# Mutating a nanobody against a DUF6968 protein

The target is a DUF6968 domain-containing protein from a Chromatiales bacterium, possibly one domain of it: MDVPIAKSEIIYCSTDGEELATVIQVGQLRQQDEQRWACDVEIPGVERKRTIHGDDSLHALILAMGFLADRLEYLVTTGASVLSPDTREPAPISKIVPRL

The starting binder is a nanobody: QVQLQESGGGLVQAGGSLRLSCAASGNIDPLDGMGWYRQAPGKEREFVAGINWKGITYYADSVKGRFTISRDNAKNTVYLQMNSLKPEDTAVYYCAVGPASGSWGGYNIDYWGQGTQVTVSS

Predicted complex (target, then binder):
């Protein structure tokens, strides 16, 4: 991802007990064509760069945030953990990526 | 990397039923939804039904109560049971796979099938 517009550092703990210090990244809003806007999201080592589209830049951003929340929820419900890098304590997904 | 193959289309009398299947080859992301779109001659492709990674189903108003979407995750297959078919349901039906982050407007579809024809005679 080039220059993200937002980021949050996390520690990802896989179900195998491996830890990965990584970052949740949100990319710049861009117009793809007259009908669509795009927002990239990525979590290096956890979620490959995904392009989320919407009707305008705000819509694309909201949908991209929803995708991130879904990804983190899926990971935690399947046995992974997301920790705050400062405290190494579990971080609630709603404090990292609240649903709108 | 994902290929979608639809089947189950055909010609049916009004009031009849058809069941469409779409098998995905390759690895589908666990968060990807699966769904169905349709396109009648001279019209834009429109959403029909979708099922997200949590199993929550979505339907276009025109098919609610008549169509049922289901998914077999072990087979990476999505099904569309179409009951009480009307001539207005005549279209090419496309299987679709992509991120299901609350939008089924076609913008967030990574993979499309080749389409299967459904024709409903009056």
């Amino acid at each position: 991802m080039d220059v993200p517009i937002a980021k949050s550092e996390i520690i990802y703990c896989s179900t195998d007990g491996e830890e990965l210090a990584t970052v949740i990244q949100v990319g710049q809003l861009r117009q793809q064509d007259e009908q669509r806007w795009a927002c990239d999201v990525e979590i290096p080592g956890v979620e490959r760069k995904r392009t989320i589209h919407g009707d305008d830049s705000l819509h694309a951003l909201i949908l991209a945030m929803g995708f991130l929340a879904d990804r983190l929820e899926y990971l935690v419900t399947t046995g992974a953990s997301v920790l705050s890098p400062d405290t190494r304590e579990p971080a609630p997904i709603s404090k990292i990526v609240p649903r709108l | 990397q994902v290929q979608l193959q639809e089947s189950g289309g055909g010609l049916v009398q009004a009031g009849g039923s058809l069941r469409l299947s779409c098998a995905a080859s390759g690895n589908i992301d666990p968060l990807d939804g699966m769904g169905w779109y349709r396109q009648a001659p001279g019209k834009e492709r429109e959403f029909v039904a979708g099922i997200n990674w949590k199993g929550i189903t979505y339907y276009a108003d025109s098919v609610k109560g008549r169509f049922t979407i289901s998914r077999d995750n072990a087979k990476n297959t999505v099904y569309l049971q179409m009951n009480s078919l009307k001539p207005e349901d005549t279209a090419v039906y496309y299987c679709a796979v992509g991120p299901a982050s609350g939008s089924w407007g076609g913008y967030n579809i990574d993979y499309w099938g080749q389409g299967t024809q459904v024709t409903v005679s009056s």

Residues are numbered sequentially along each chain, not by an antibody scheme. All structures and effects on binding described here come from computation, not experiment.

The site combines a helical surface (target L63, F67, D70, R71, E73 and Y74), a strand (R50 to H53) and nearby loop residues (E47, R48 and D55). The binder's CDR1 lies against F67, R71 and Y74, its CDR2 sits near E73, and its CDR3 spans helix and strand. Each candidate is made from the current lead, the best design so far, and compared with it. Mutations always refer to the binder.

## G102A + Y107N + D110P

Binder G102 grazes target L63, Y107 lies against target R36 and H53 to D55, and D110 forms a salt bridge with target R50. The candidate is predicted to bind worse and is dropped. It has no reliable modelled pose, so the cause is uncertain, although proline cannot replace a salt bridge.

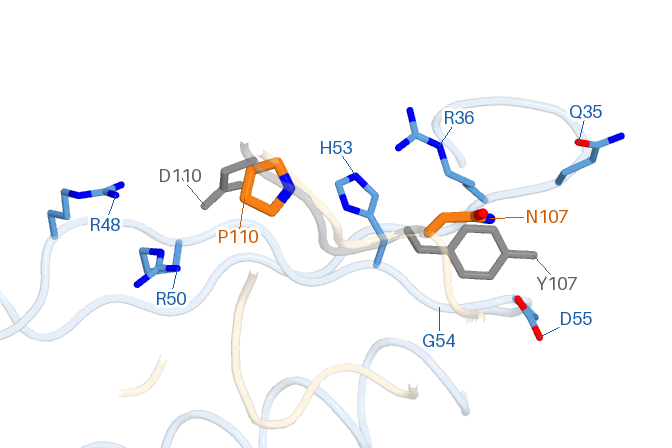
Y107N and D110P near target R50, H53 and D55, with old side chains gray, new ones orange and target residues blue. Dashes in these pictures mark polar contacts in a single prediction; the text goes by what most predictions agree on, which may be fewer bonds.

## D29E + P99V

Binder D29 pairs with target R50 and R71, close to the like-charged E47, while P99 rests on target I52 and F67. Computed binding goes down. Valine keeps both contacts, but glutamate trades two arginine partners for target R48, which may be the cost. The lead stands.

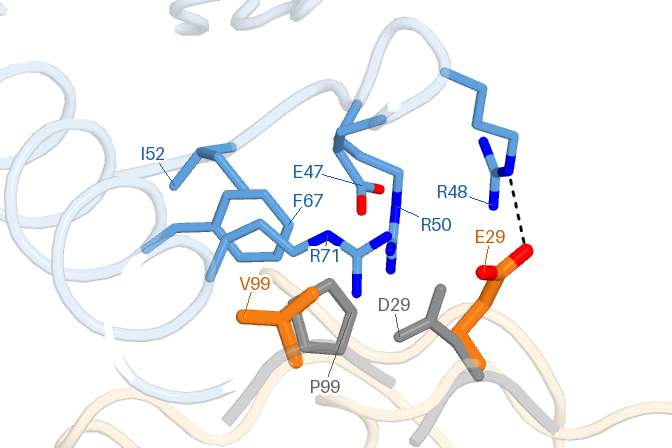
D29E and P99V with target R48, R50, I52, F67 and R71.

## Y107S

Binder Y107 covers several target residues, hydrogen bonding to D55 and, through its backbone, to H53. With serine, predicted binding is about the same, and the lead is kept. Only the H53 contacts survive, including the backbone bond, so the ring appears dispensable.

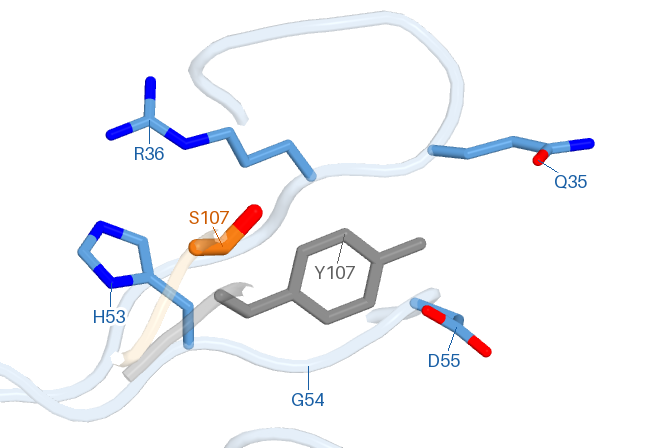
Y107S beside target R36, H53 and D55.

## L31F + Y58E + S101T

Binder L31 nestles among target F67, D70, R71 and Y74. Y58 has no stable contact, and S101 only skims the helix. This candidate is predicted to bind better and becomes the current lead.

F31 meets the same four residues, plausibly filling the space more fully. T101 touches target F67 and hydrogen bonds to the backbone of L63 and F67, while E58 stays clear of the target. Binder D110 also gains target R48. This comparison alone cannot divide the credit.

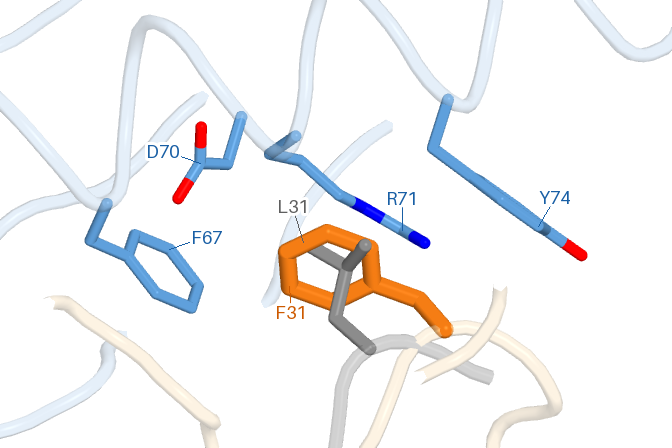
L31F among target F67, D70, R71 and Y74.

## F31E + K54H

Binder F31 occupies that partly aromatic patch, and K54 forms a salt bridge with target E73. The pair is expected to reduce affinity sharply and is discarded. No dependable pose emerges. Likely liabilities are a negative charge beside target D70 and a mostly neutral histidine in place of lysine.

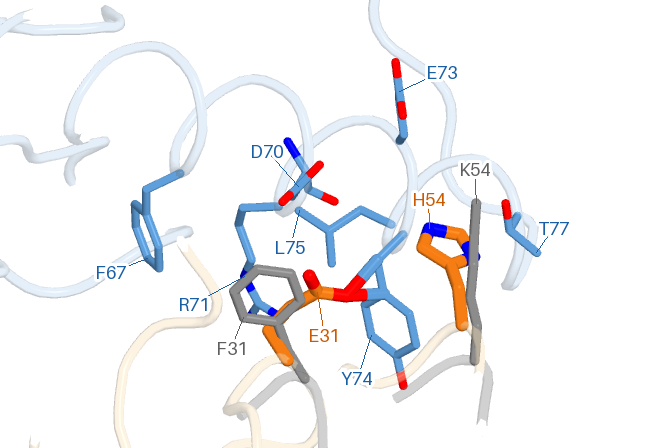
F31E and K54H near target F67, D70, E73 and Y74.

## F31S + D32Y

Binder F31 sits against target F67, D70, R71 and Y74, and its neighbor D32 pairs with target R50. Computed binding holds roughly level, leaving the lead in place. S31 hydrogen bonds to target R71 and still touches Y74, while Y32 hydrogen bonds to R50. These and other rearranged polar contacts may offset the lost ring.

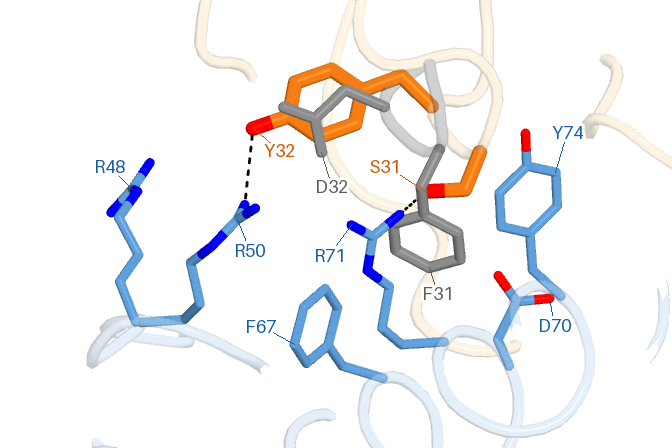
F31S and D32Y with target R50, R71 and Y74.

## F31L

This mutation restores the original leucine where binder F31 meets the target helix around F67 and Y74. It is predicted to bind more weakly, so F31 stays. Leucine reaches the same four residues, suggesting that the flat, larger ring fits them better. This single change supports a role for L31F in the earlier gain.

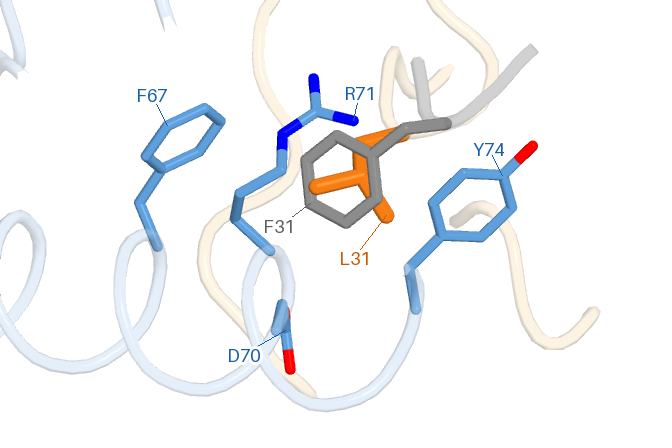
F31L against target F67, D70, R71 and Y74.

## F31L + K54R

The same reversal at the helix is joined by a mutation of binder K54, the partner of target E73. Computed binding drops steeply, and the lead is unchanged. R54 pairs with both target D70 and E73 but also approaches the positive target R99. Since F31L alone costs less, arginine probably adds a penalty despite its extra salt bridge.

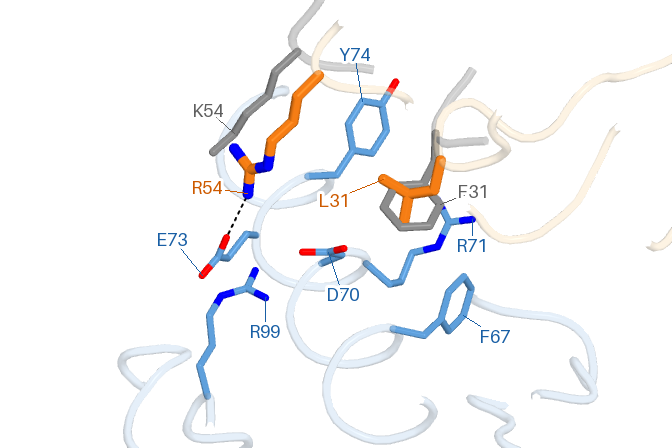
F31L and K54R with target F67, D70, E73 and R99.

## P30I + A100L + D110A

Binder P30 and A100 only brush target Y74 and D70, respectively, whereas D110 bridges target R48 and R50. The candidate is predicted to bind far worse and is set aside. Its pose is too uncertain to interpret. Alanine removes a paired charge, but the two bulkier residues could also disturb the loops.

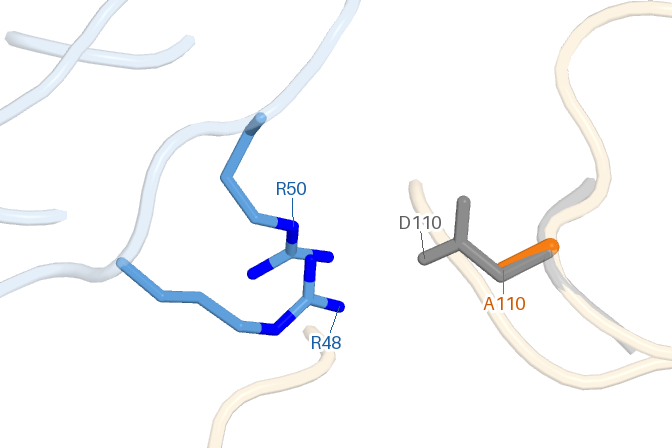
D110A near target R48 and R50, with the variant laid onto the earlier design's pose.

## F31N + T101I

Binder F31 covers the patch between target F67 and Y74, and T101 hydrogen bonds to the helix backbone. These mutations are expected to reduce affinity and are not kept. N31 hydrogen bonds to target R71 but loses F67 and D70. I101, which has no hydroxyl, makes no lasting contact. Either loss could matter.

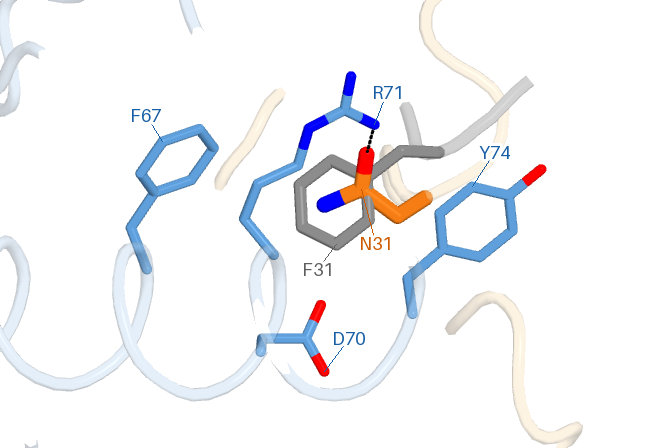
F31N beside target F67, D70, R71 and Y74.

## D110E

Binder D110 forms salt bridges with target R48 and R50. With glutamate, computed binding goes up, making this the current lead. E110 keeps both partners, and binder D29 regains its bridge to target R50. The extra methylene probably lets the charge reach the arginines more comfortably.

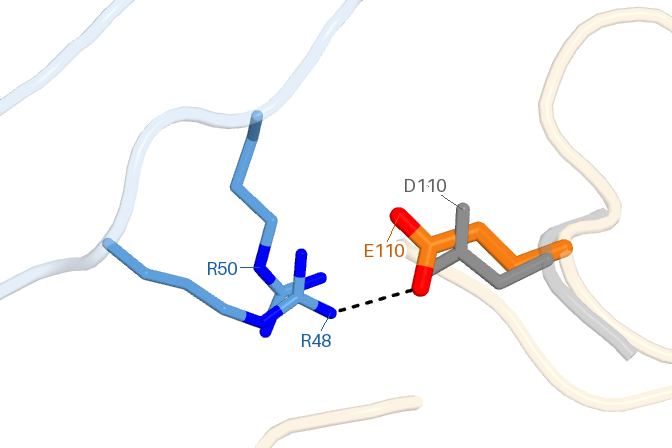
D110E facing target R48 and R50.

## E58Y + E110D

Binder E58 has no regular target partner, while E110 engages target R48 and R50. Reverting both is predicted to weaken binding, so both glutamates remain. Y58 also stays off the target, and D110 now scarcely reaches R50, consistent with side-chain length mattering here.

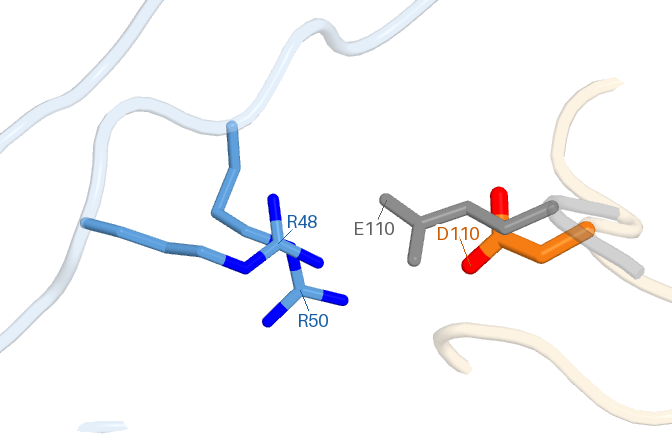
E110D near target R48 and R50.

## P99E + S103N

Binder P99 rests on target F67, and S103 on target L63. The candidate is predicted to bind much more weakly and is abandoned. E99 pairs with target R48 and N103 hydrogen bonds to H53 and D55, but the pose shifts, pulling binder W53 off target E73, Y74 and T77. The new polar bonds apparently cannot repay the lost packing.

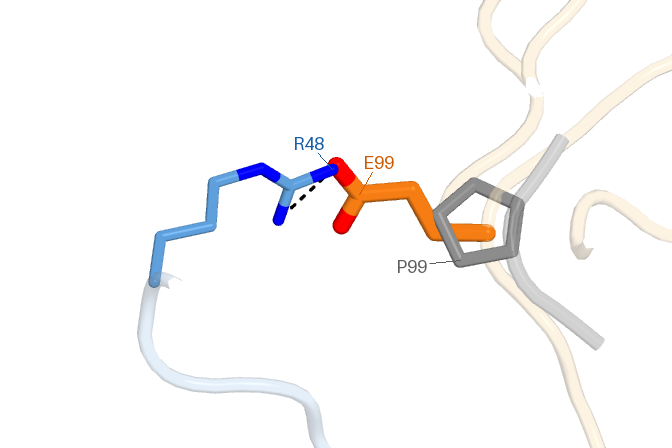
P99E and target R48, with the old binder laid onto the new pose.

## D29N + P99R + N108K

Binder D29 pairs with target R50 and R71, and P99 touches target F67. N108 contacts target I52 and hydrogen bonds to the H53 backbone. Computed binding falls sharply, and the lead stands. No trustworthy pose is available, but removing an acid and adding two bases probably suits this arginine-rich surface poorly.

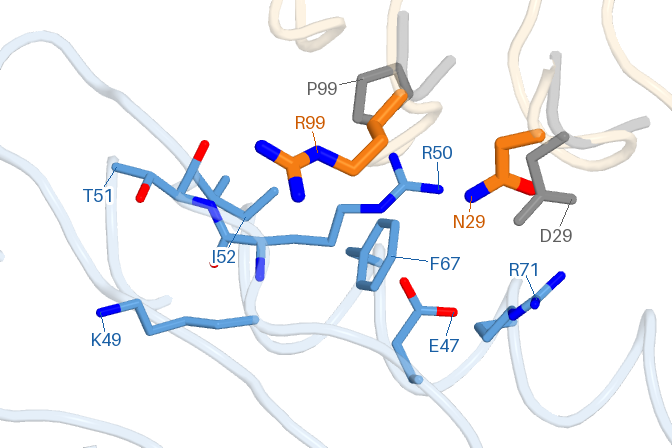
P99R and D29N near target R50, F67 and R71, with the variant laid onto the earlier design's pose.

## P99A

In the current lead, binder P99 packs only against target F67. Alanine leaves predicted binding essentially unchanged and is not adopted. It keeps that contact, so a small nonpolar side chain seems sufficient in this setting.

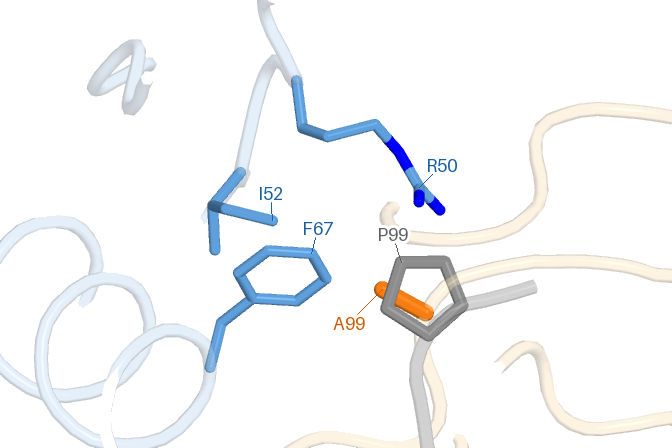
P99A beside target I52 and F67.

## P30A + P99I + N108S

Binder P30 lightly touches target Y74, P99 meets F67, and N108 sits at target I52 and H53. The combination is expected to reduce affinity greatly and is dropped. The nanobody adopts a different pose, with A30 at target R50 and F67, I99 against R50, F67 and R71, and S108 over at Y74. Altering two prolines may reshape the loops, but no single mutation can be blamed.

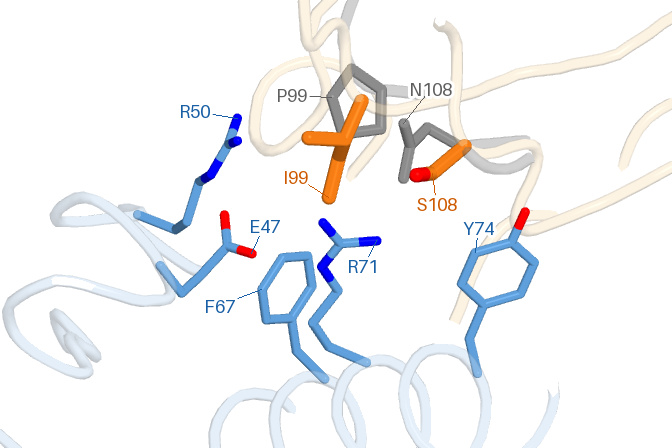
P99I and N108S with target R50, F67, R71 and Y74, with the old binder laid onto the new pose.

## T101S + N108S

Binder T101 now just packs against target F67, while N108 touches target I52 and bonds to the H53 backbone. The candidate is predicted to bind more tightly and becomes the current lead.

S101, the starting residue, now hydrogen bonds to the backbone of target L63 and F67 and fits against L63, G66 and F67. S108 keeps the H53 bond, and binder P99 regains target I52. Two smaller side chains may let CDR3 settle closer, though their contributions are not separated.

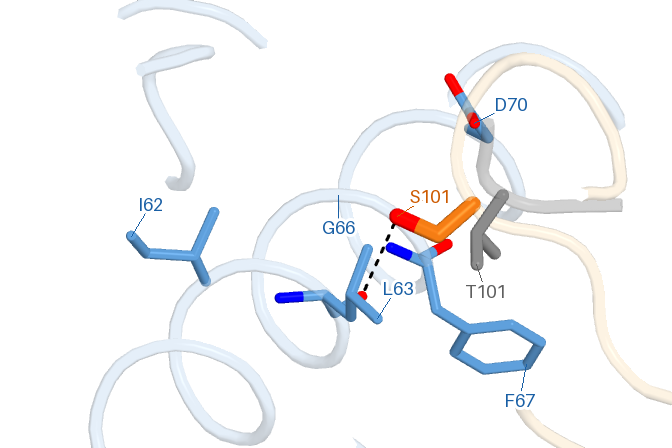
T101S against target L63, G66 and F67.

## P99A with S101 and S108 present

Binder P99 now contacts both target I52 and F67. Computed binding goes down with alanine, so proline stays. A99 keeps F67 but loses I52, which may explain why a previously neutral mutation now has a cost. A result on one lead need not transfer to the next.

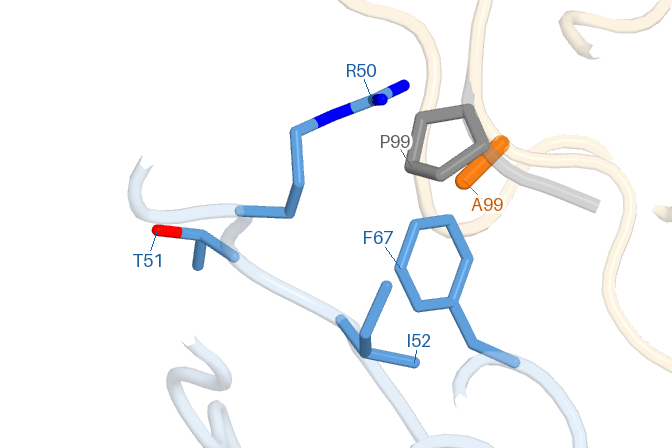
P99A near target I52 and F67.

## D29Y + E110Q

Binder D29 pairs with target R71, and E110 with target R48 and R50. The candidate is predicted to bind far worse and is not retained. There is no credible pose to inspect, but both mutations remove negative charges that face arginines.

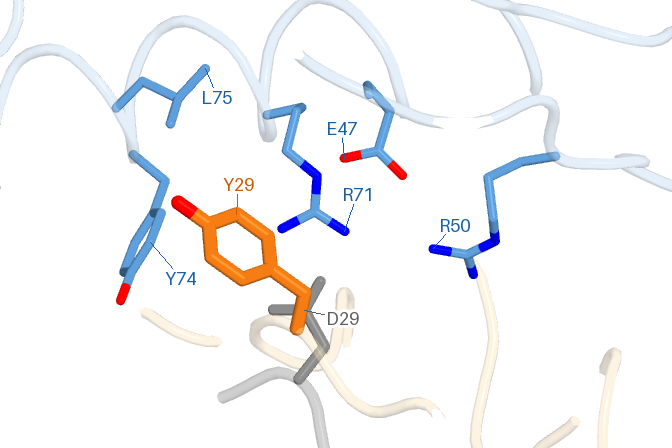
D29Y near target E47, R50 and R71.

## The final design

The best design overall comes from the T101S + N108S candidate: QVQLQESGGGLVQAGGSLRLSCAASGNIDPFDGMGWYRQAPGKEREFVAGINWKGITEYADSVKGRFTISRDNAKNTVYLQMNSLKPEDTAVYYCAVGPASGSWGGYSIEYWGQGTQVTVSS

It differs from the start by L31F + Y58E + N108S + D110E. It is predicted to bind far better, and its interface is modelled with confidence.

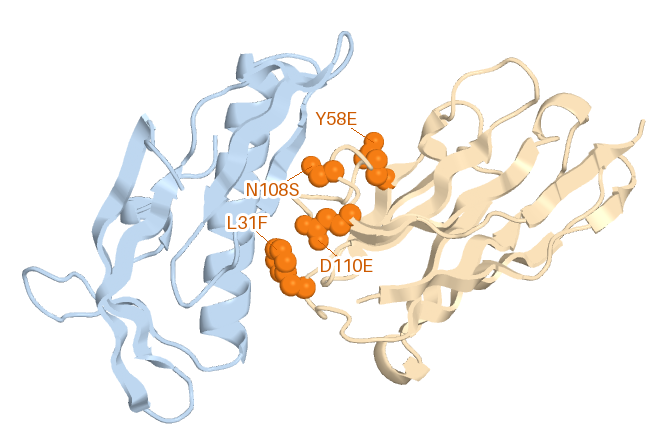
The final complex, with the target pale blue, the binder pale orange and side chains that differ from the start as orange spheres.

## What this target wants from a binder

The predictions favor acidic residues facing the target's arginines: binder D29 at R71, D32 at R50, and E110, in preference to aspartate, at R48 and R50. On the helix they favor phenylalanine over leucine at binder position 31, although S31 with Y32 is tolerated. Binder W53, never mutated, packs against target Y74 and T77, and lysine appears to suit position 54, opposite target E73.

In CDR3, the predictions favor P99 against target I52 and F67, and small hydroxyl-bearing residues at 101 and 108 that bond to the target backbone. The ring at 107 seems optional where tested, and position 58 makes no steady contact.

The combinations to avoid, by these predictions, strip the acids at 29 or 110, put charge at 31 or 99, replace K54, or alter both P30 and P99. Those warnings come from grouped mutations, so they apply less certainly to any one position.